# Designing a nanobody against a coiled-coil-helix protein

The target is coiled-coil-helix-coiled-coil-helix domain-containing protein 7 from Calanoida, or possibly one domain of it.

Target sequence: MGKKEDACQVTAVKDPCWRERQFSMKCLDDNGYDKSMCAAHFENFKQCKAFWMNVKFARRKQGLYPLVPESEEERAQFRKKFRDTGEVPTTA

Starting nanobody, numbered sequentially along the chain: EVQLVESGGGQVETGGSLRLSCQASGSIFSLGVVAWFRQRPGKEREFVATINSNGRTVTYGSSVKGRFTISRDNAKSTVYLQMNSLKPEDTAVYYCYAVPDEPASWGQGTQVTVSS

Predicted structure:
Amino acid sequence: MGKKEDACQVTAVKDPCWRERQFSMKCLDDNGYDKSMCAAHFENFKQCKAFWMNVKFARRKQGLYPLVPESEEERAQFRKKFRDTGEVPTTA
Amino acid sequence: EVQLVESGGGQVETGGSLRLSCQASGSIFSLGVVAWFRQRPGKEREFVATINSNGRTVTYGSSVKGRFTISRDNAKSTVYLQMNSLKPEDTAVYYCYAVPDEPASWGQGTQVTVSS
């Protein structure tokens, strides 16, 4: 079994959906692993992953690095911009 | 914190229809992912439906699939649950549950009563 770098300890900087994953895990812990009770959290995590995949793709095409902004505040601004406009943002 | 208000409950005969609404009060925050749950008399809260933030992905509990439709109007910060072909076993308090970027929130619930 190889040592997985940061698989269980991925920070918010390296995993932009870290919080959403934690919310899903906490919901399961709080509800005896009843998946139906946590459906909204699972969907939230899934859409977070899809959103950041689309952001990475768009930023790669424009040569903007890092592909995911490093600060939580900047990442939150990306999410808000998407909610407000419906367009995948490439800048804050 | 976002406050959620359900409305549209009431009494209806078997086979009838109702439309529930879940609306954020106060400022216009994104509702995020929204789910409907219900609690039948003497039972634990159970899953009814989810809708993702842009409305493109929806999921239903097996007991309501084909009869209920979840939808949203993001301009009004409102999620709807259209309930058709209602049965007495659909009698419950219906709750909306939102997962925004902030901590998740429950609404107060709205009673739906389906008479025979």
């Amino acid at each position: 079994m190889g040592k997985k770098e940061d698989a269980c300890q991925v920070t918010a900087v390296k995993d932009p959906c870290w919080r959403e994953r934690q919310f899903s895990m906490k919901c399961l812990d709080d509800n005896g692993y009843d998946k139906s009770m946590c459906a909204a959290h699972f969907e939230n995590f899934k859409q977070c992953k899809a959103f950041w995949m689309n952001v990475k793709f768009a930023r790669r095409k424009q040569g903007l690095y890092p592909l995911v902004p490093e600060s939580e505040e900047e990442r939150a601004q990306f999410r808000k911009k998407f909610r407000d406009t419906g367009e995948v943002p490439t800048t804050a | 914190e976002v406050q959620l208000v359900e409305s549209g409950g009431g009494q209806v005969e078997t086979g009838g229809s109702l439309r529930l609404s879940c609306q954020a009060s106060g400022s216009i925050f994104s509702l995020g992912v929204v789910a409907w749950f219900r609690q039948r008399p003497g039972k634990e809260r159970e899953f009814v439906a989810t809708i993702n933030s842009n409305g493109r992905t929806v999921t239903y509990g097996s007991s309501v699939k084909g009869r209920f439709t979840i939808s949203r109007d993001n301009a009004k910060s409102t999620v709807y649950l259209q309930m058709n072909s209602l049965k007495p076993e659909d009698t419950a308090v219906y709750y909306c549950y939102a997962v925004p970027d902030e901590p998740a929130s429950w609404g107060q619930g709205t009673q739906v009563t389906v008479s025979s």

Every structure and outcome here is a model prediction, not an experimental result.

## The CDR2 and CDR3 loops

The first candidate is N54H, at a position in the binder's CDR2 with no lasting target contact. Our computational screen predicts stronger binding, making this the best design so far. The histidine rests against target F82, and binder R45 meets target M37. The ring probably offers the phenylalanine a broader surface than asparagine does.

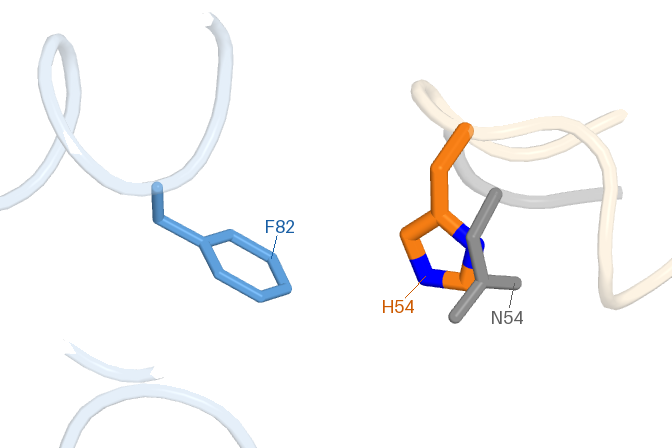
N54H beside target F82, with the old side chain gray, the new one orange and target residues blue. Each close-up shows one of several predicted models, with close polar atoms joined by dashes; the text goes by what most predictions agree on, which may be fewer bonds.

E102I replaces a CDR3 glutamate that also has no stable partner. Binding-wise, the prediction is a large loss. Isoleucine finds no partner either, so the contacts don't explain it.

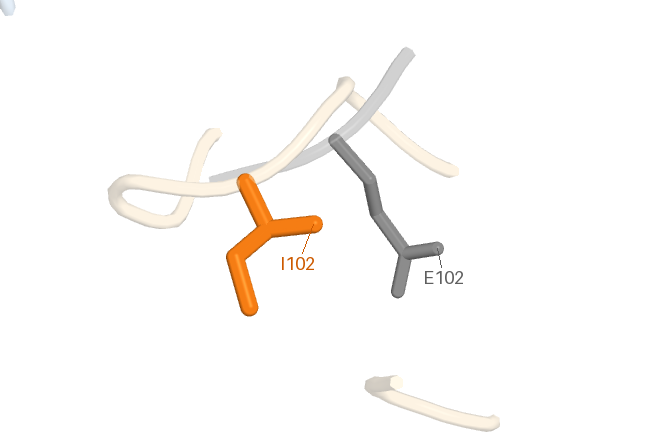
E102I, with no target residue close enough to draw.

S53L/Y97L alters a CDR2 serine hydrogen-bonded to target Q47 and a CDR3 tyrosine that lies against target A40 and H41, hydrogen-bonding to the latter. The pair is worth a look because it impairs predicted binding. L53 keeps the backbone bond and touches target Q47 and F82, but L97 loses contact. Giving up side-chain hydrogen bonds may outweigh the added hydrophobic packing.

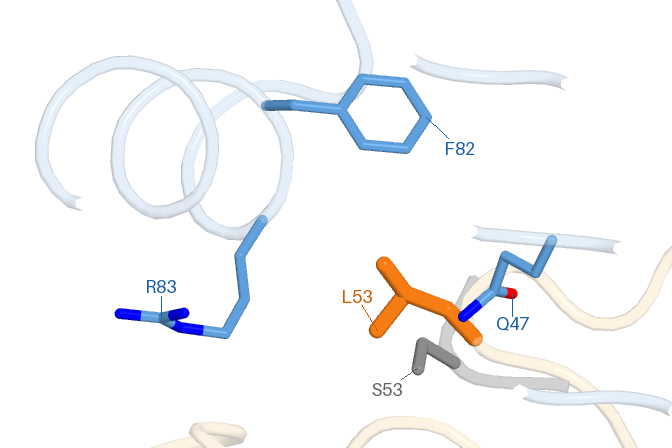
S53L with target Q47, F82 and R83.

## Facing the target's A40 helix

A35L/V99F enlarges binder A35, which grazes target A40, and CDR3's V99, which sits against target A40, H41 and N44. The screen predicts much weaker binding. No reliable complex emerges, perhaps because the extra bulk holds the helix away.

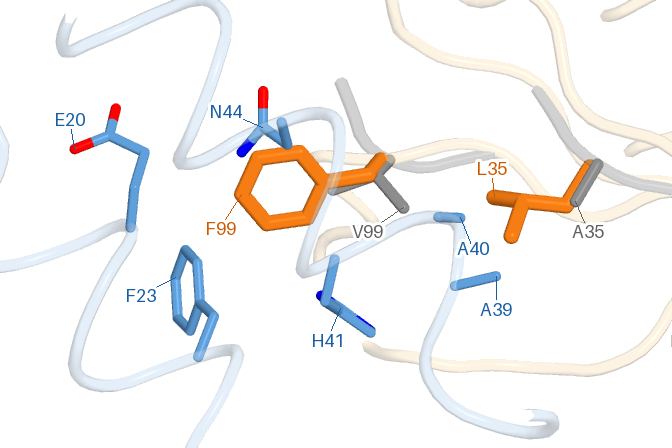
V99F and A35L laid onto the earlier pose, near target A40, H41 and N44.

G32N adds a side chain in CDR1, where glycine has no regular contact. In binding terms, the variant is predicted to be impaired. Asparagine brushes target N44 and R83, while binder T50 and P100 pick up target A40 and F23. These gains don't explain the decline, though the loop may need glycine's flexibility.

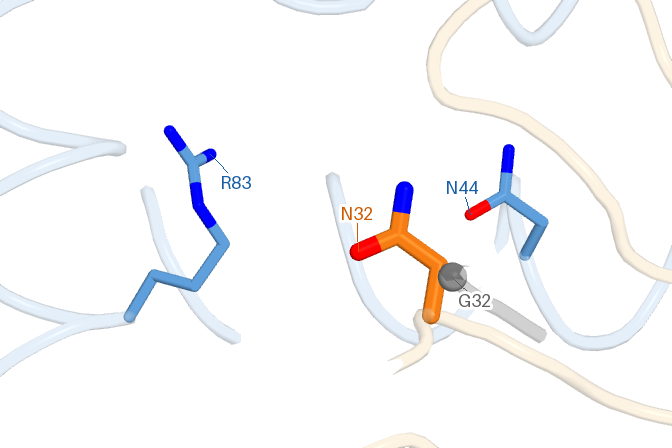
G32N with target N44 and R83.

N52A trims a CDR2 asparagine resting on target E43. This one is of interest because it hardly moves predicted binding. Alanine still reaches target E43, suggesting that the amide adds little in this pose. The design keeps N52.

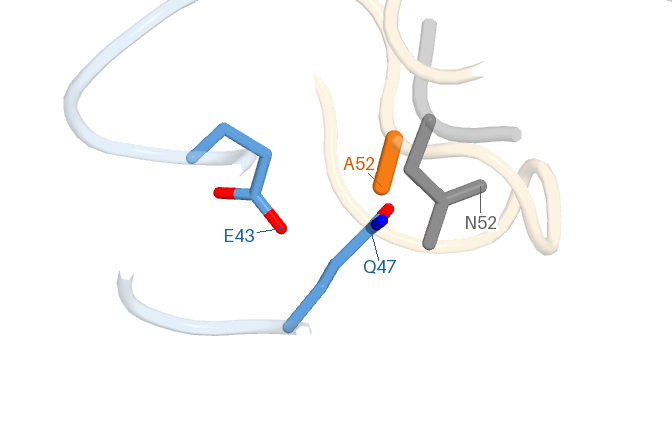
N52A with target E43 and Q47.

V33I/Y97L lengthens the CDR1 valine lying across target A40, E43 and N44, and removes the tyrosine at target H41. In the screen, predicted binding falls sharply. The model cannot place the binder with confidence. Crowding at 33, the lost tyrosine hydrogen bond, or both could be responsible.

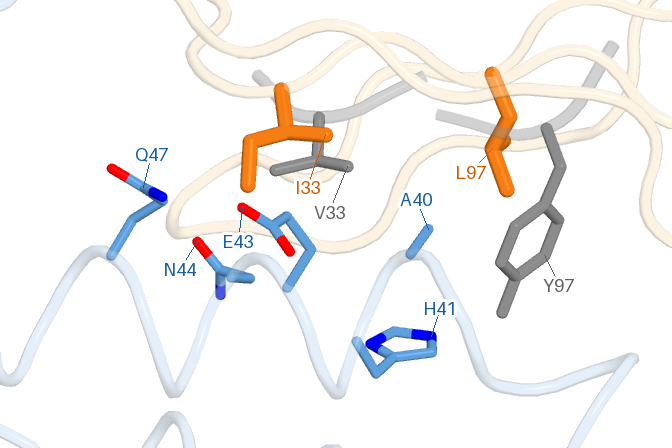
V33I and Y97L with target A40, H41, E43, N44 and Q47.

## CDR1 and the neighboring loops

F29Y/N52H changes binder F29, which has no persistent target contact, and the asparagine at target E43. Binding-wise, the variant is predicted to be badly impaired. Y29 skims target R83, and H52 hydrogen-bonds to target E43 and touches Q47. However, binder framework residue F47 loses target S36, and binder T50 loses target A39. The new contacts may tilt the nanobody off its seat.

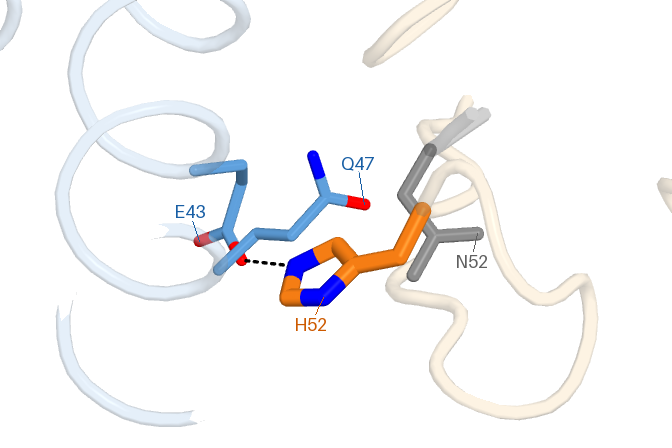
N52H with target E43 and Q47.

F29S shrinks the same phenylalanine, with no other substitution. It merits a look because it lowers predicted binding. Serine makes no steady contact either, so any explanation is indirect: the ring may help shape CDR1.

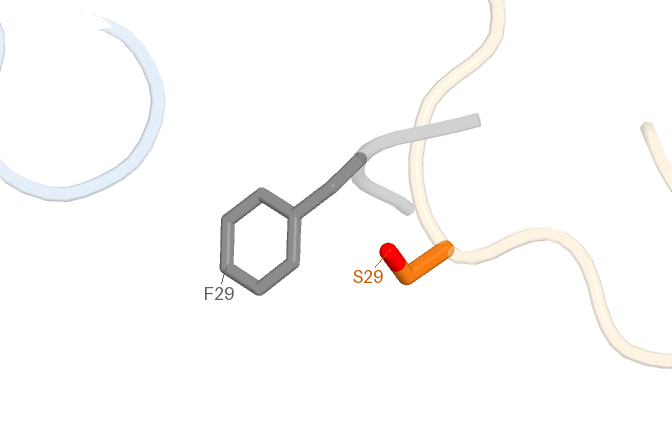
F29S, with the old binder laid onto the new pose and no target residue close enough to draw.

I28L/V99I pairs a CDR1 position lacking stable contacts with the valine on target A40, H41 and N44. Our screen predicts much stronger binding, and both substitutions join N54H in the best design so far. L28 lightly touches target R83, and I99 keeps valine's partners. Binder E102 now makes a backbone hydrogen bond to target R19 and lies against E20 and F23, while binder R45 leaves target M37. A resettled CDR3 plausibly explains the gain, though neither substitution can be credited alone.

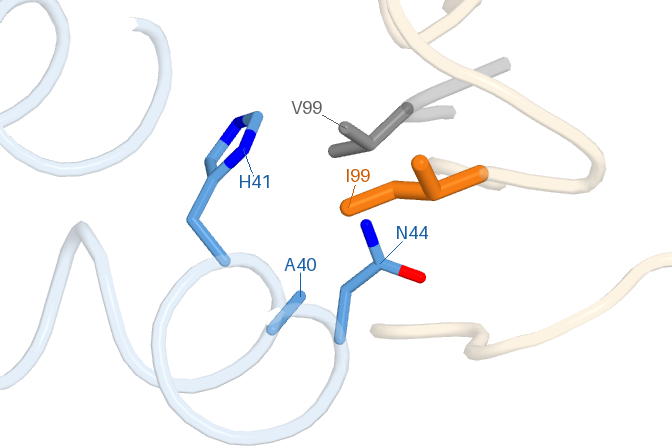
V99I with target A40, H41 and N44.

## Around target H41 and E43

A104S adds a hydroxyl to a CDR3 alanine that just reaches target H41. As for binding, the variant is predicted to be far poorer. Serine keeps that faint touch, and binder H54 regains target F82, a contact that had lapsed. But binder E102 loses target R19 and E20, suggesting that even this small polar addition shifts the loop.

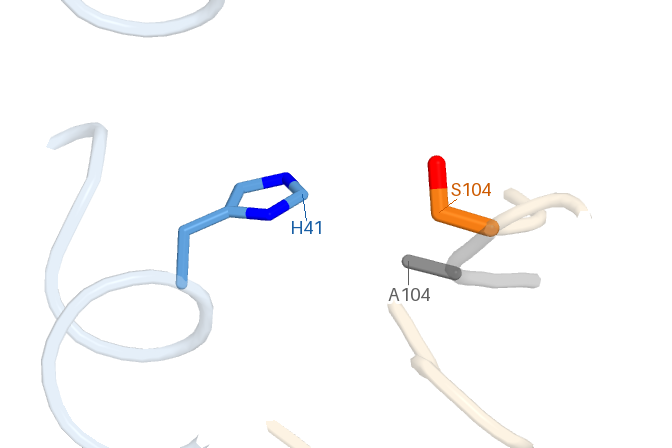
A104S with target H41.

L28F/I99F puts rings in place of the leucine skirting target R83 and the isoleucine on target A40, H41 and N44. The pair deserves attention because it greatly weakens predicted binding. As with the earlier F99 candidate, no dependable pose appears. The ring may be too large there, although both candidates carry another substitution.

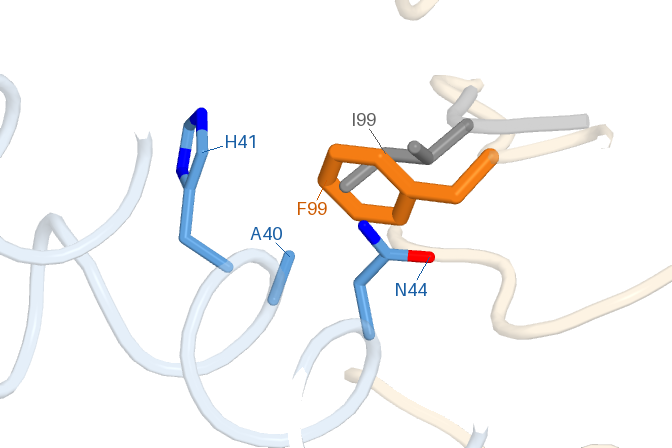
I99F with target A40, H41 and N44.

N52H/T57R replaces CDR2 residues that both touch target E43, with N52 now hydrogen-bonded to it. The screen predicts a steep drop in binding. The binder's placement becomes uncertain. Arginine might seem a natural partner for glutamate, but the larger side chains may not fit, and target K46 nearby could repel it.

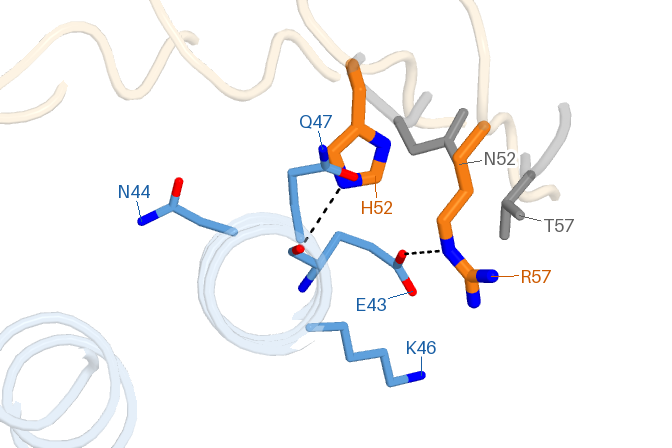
N52H and T57R with target E43, N44, K46 and Q47.

## The CDR3 tip

N52A/E102I removes that bond to target E43 along with binder E102, which now touches target E20 and F23 and hydrogen-bonds to H41, N44 and, through its backbone, R19. Binding-wise, the prediction is a severe loss. No convincing complex forms. The earlier single substitutions point toward E102I, though N52 now has more to lose too.

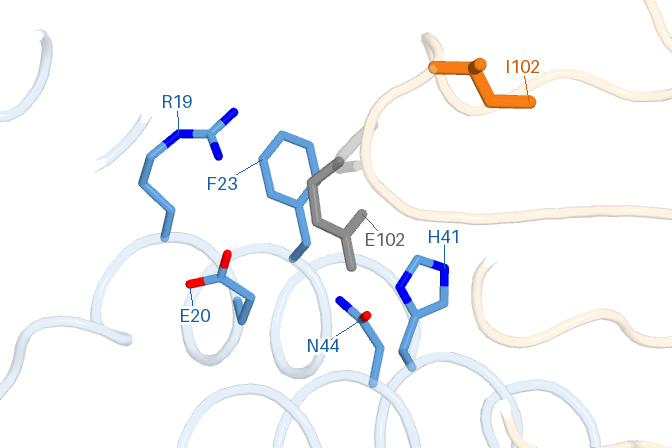
E102I laid onto the earlier pose, with target R19, E20, F23, H41 and N44.

E102K reverses the charge of the same well-connected glutamate. It is worth examining because it sharply reduces predicted binding. Lysine holds no steady contact, and binder P103 slips off target F23. Since isoleucine also fares badly, the likely problem is losing the carboxylate, a hydrogen-bond acceptor that neither replacement can imitate.

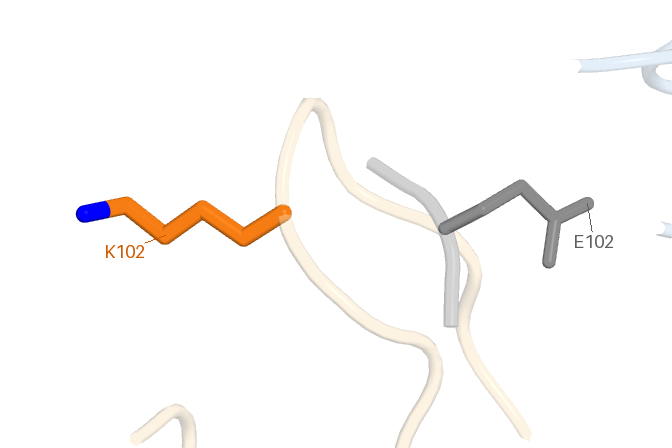
E102K, with the old binder laid onto the new pose and no target residue close enough to draw.

## Along the helix from A39 to N44

V33T/I99Y changes the binder's valine on target A40, E43 and N44 and its isoleucine on target A40, H41 and N44. Our screen predicts far weaker binding. The model settles on no trustworthy pose. Both substitutions bring hydroxyls to closely packed positions, and tyrosine adds bulk, so either could be the cause.

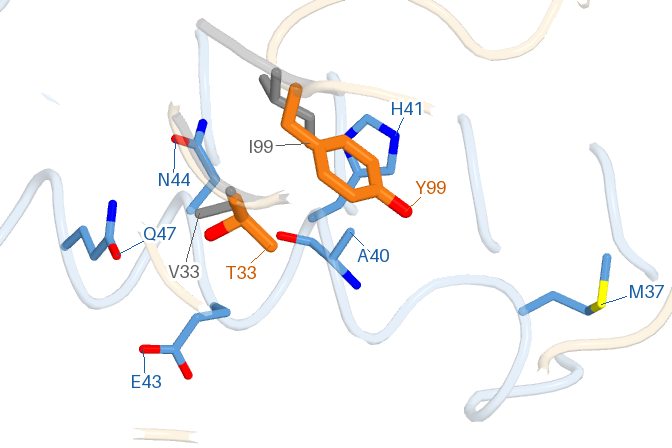
I99Y and V33T laid onto the earlier pose, near target A40, H41, E43 and N44.

T50S takes a methyl group from the CDR2 threonine touching target A39. For binding, the variant is predicted to be heavily impaired. It has no well-defined pose. Target alanine offers little surface, and the methyl may be needed to close the gap.

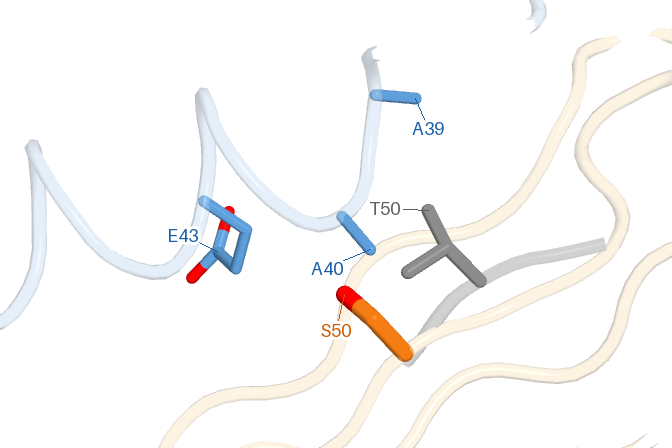
T50S with target A39, A40 and E43.

V33S makes the valine over target A40, E43 and N44 smaller and polar. It is notable because it cuts predicted binding drastically. The docking again becomes unreliable. Together with the isoleucine and threonine candidates, this suggests a need for both valine's size and its nonpolar surface, though only serine is tested alone.

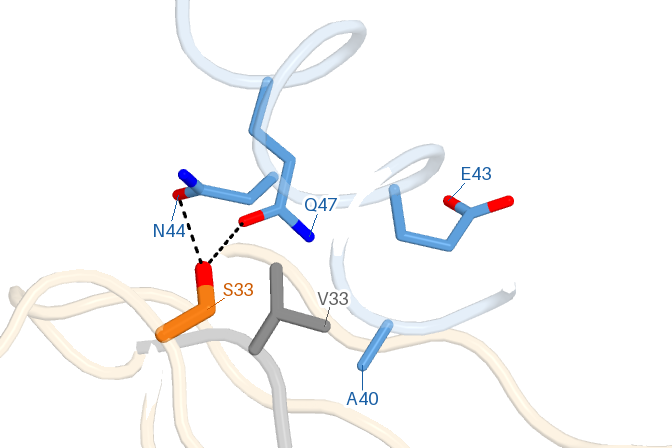
V33S with target A40, E43, N44 and Q47.

T57N swaps the CDR2 threonine leaning on target E43 for an amide. The screen predicts a large loss of binding. Asparagine keeps the contact and even adds a hydrogen bond, so the contacts give no explanation. Threonine's branched shape may support the local backbone in a way that neither asparagine nor arginine does.

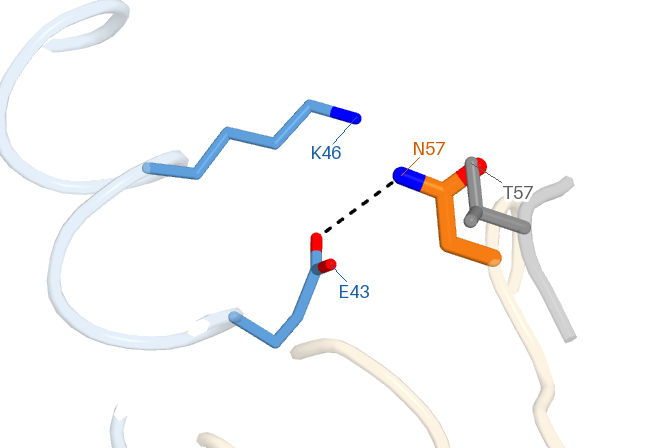
T57N with target E43 and K46.

## What this target wants

The best design overall is I28L/N54H/V99I, with a confidently modelled interface and much better predicted binding than the start.

Final sequence: EVQLVESGGGQVETGGSLRLSCQASGSLFSLGVVAWFRQRPGKEREFVATINSHGRTVTYGSSVKGRFTISRDNAKSTVYLQMNSLKPEDTAVYYCYAIPDEPASWGQGTQVTVSS

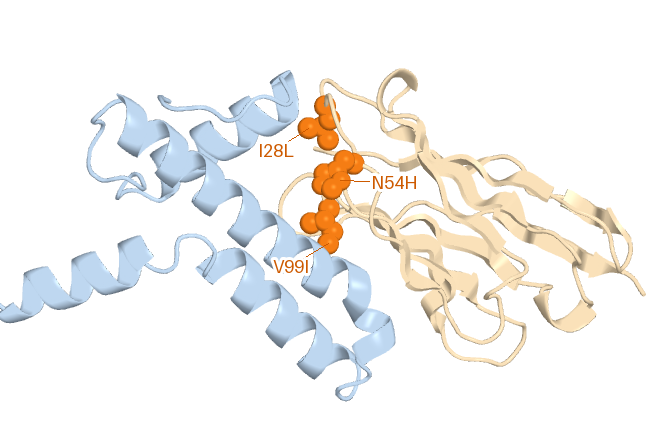
The final complex, with the target pale blue, the binder pale orange and side chains that differ from the start as orange spheres.

The predictions favor a close fit along the target helix from S36 to Q47. Binder F37 and F47 cover target M37 with aromatic rings, while compact, branched side chains fill in beside the helix: T50 at target A39, V33 and I99 around target A40 and N44, and T57 at target E43.

Polar groups hold the edges. Binder N52 hydrogen-bonds to target E43, S53 to target Q47, and Y97 to target H41, although alanine is tolerated at 52 in an earlier pose. In CDR3, the predictions favor glutamate at 102, linking target R19, E20 and F23 with H41 and N44. Binder D101 forms salt bridges with target R79 and R83, despite lying near the like-charged E20.

The predictions argue against shrinking V33 or T50 and against replacing E102 or T57. Aromatic rings at 99, histidine at 52 and leucine at 97 also look unfavorable, though they appear only in pairs. Binder F29, G32 and A104 are best kept despite making little contact, and an added hydrogen bond is no guarantee of better predicted binding.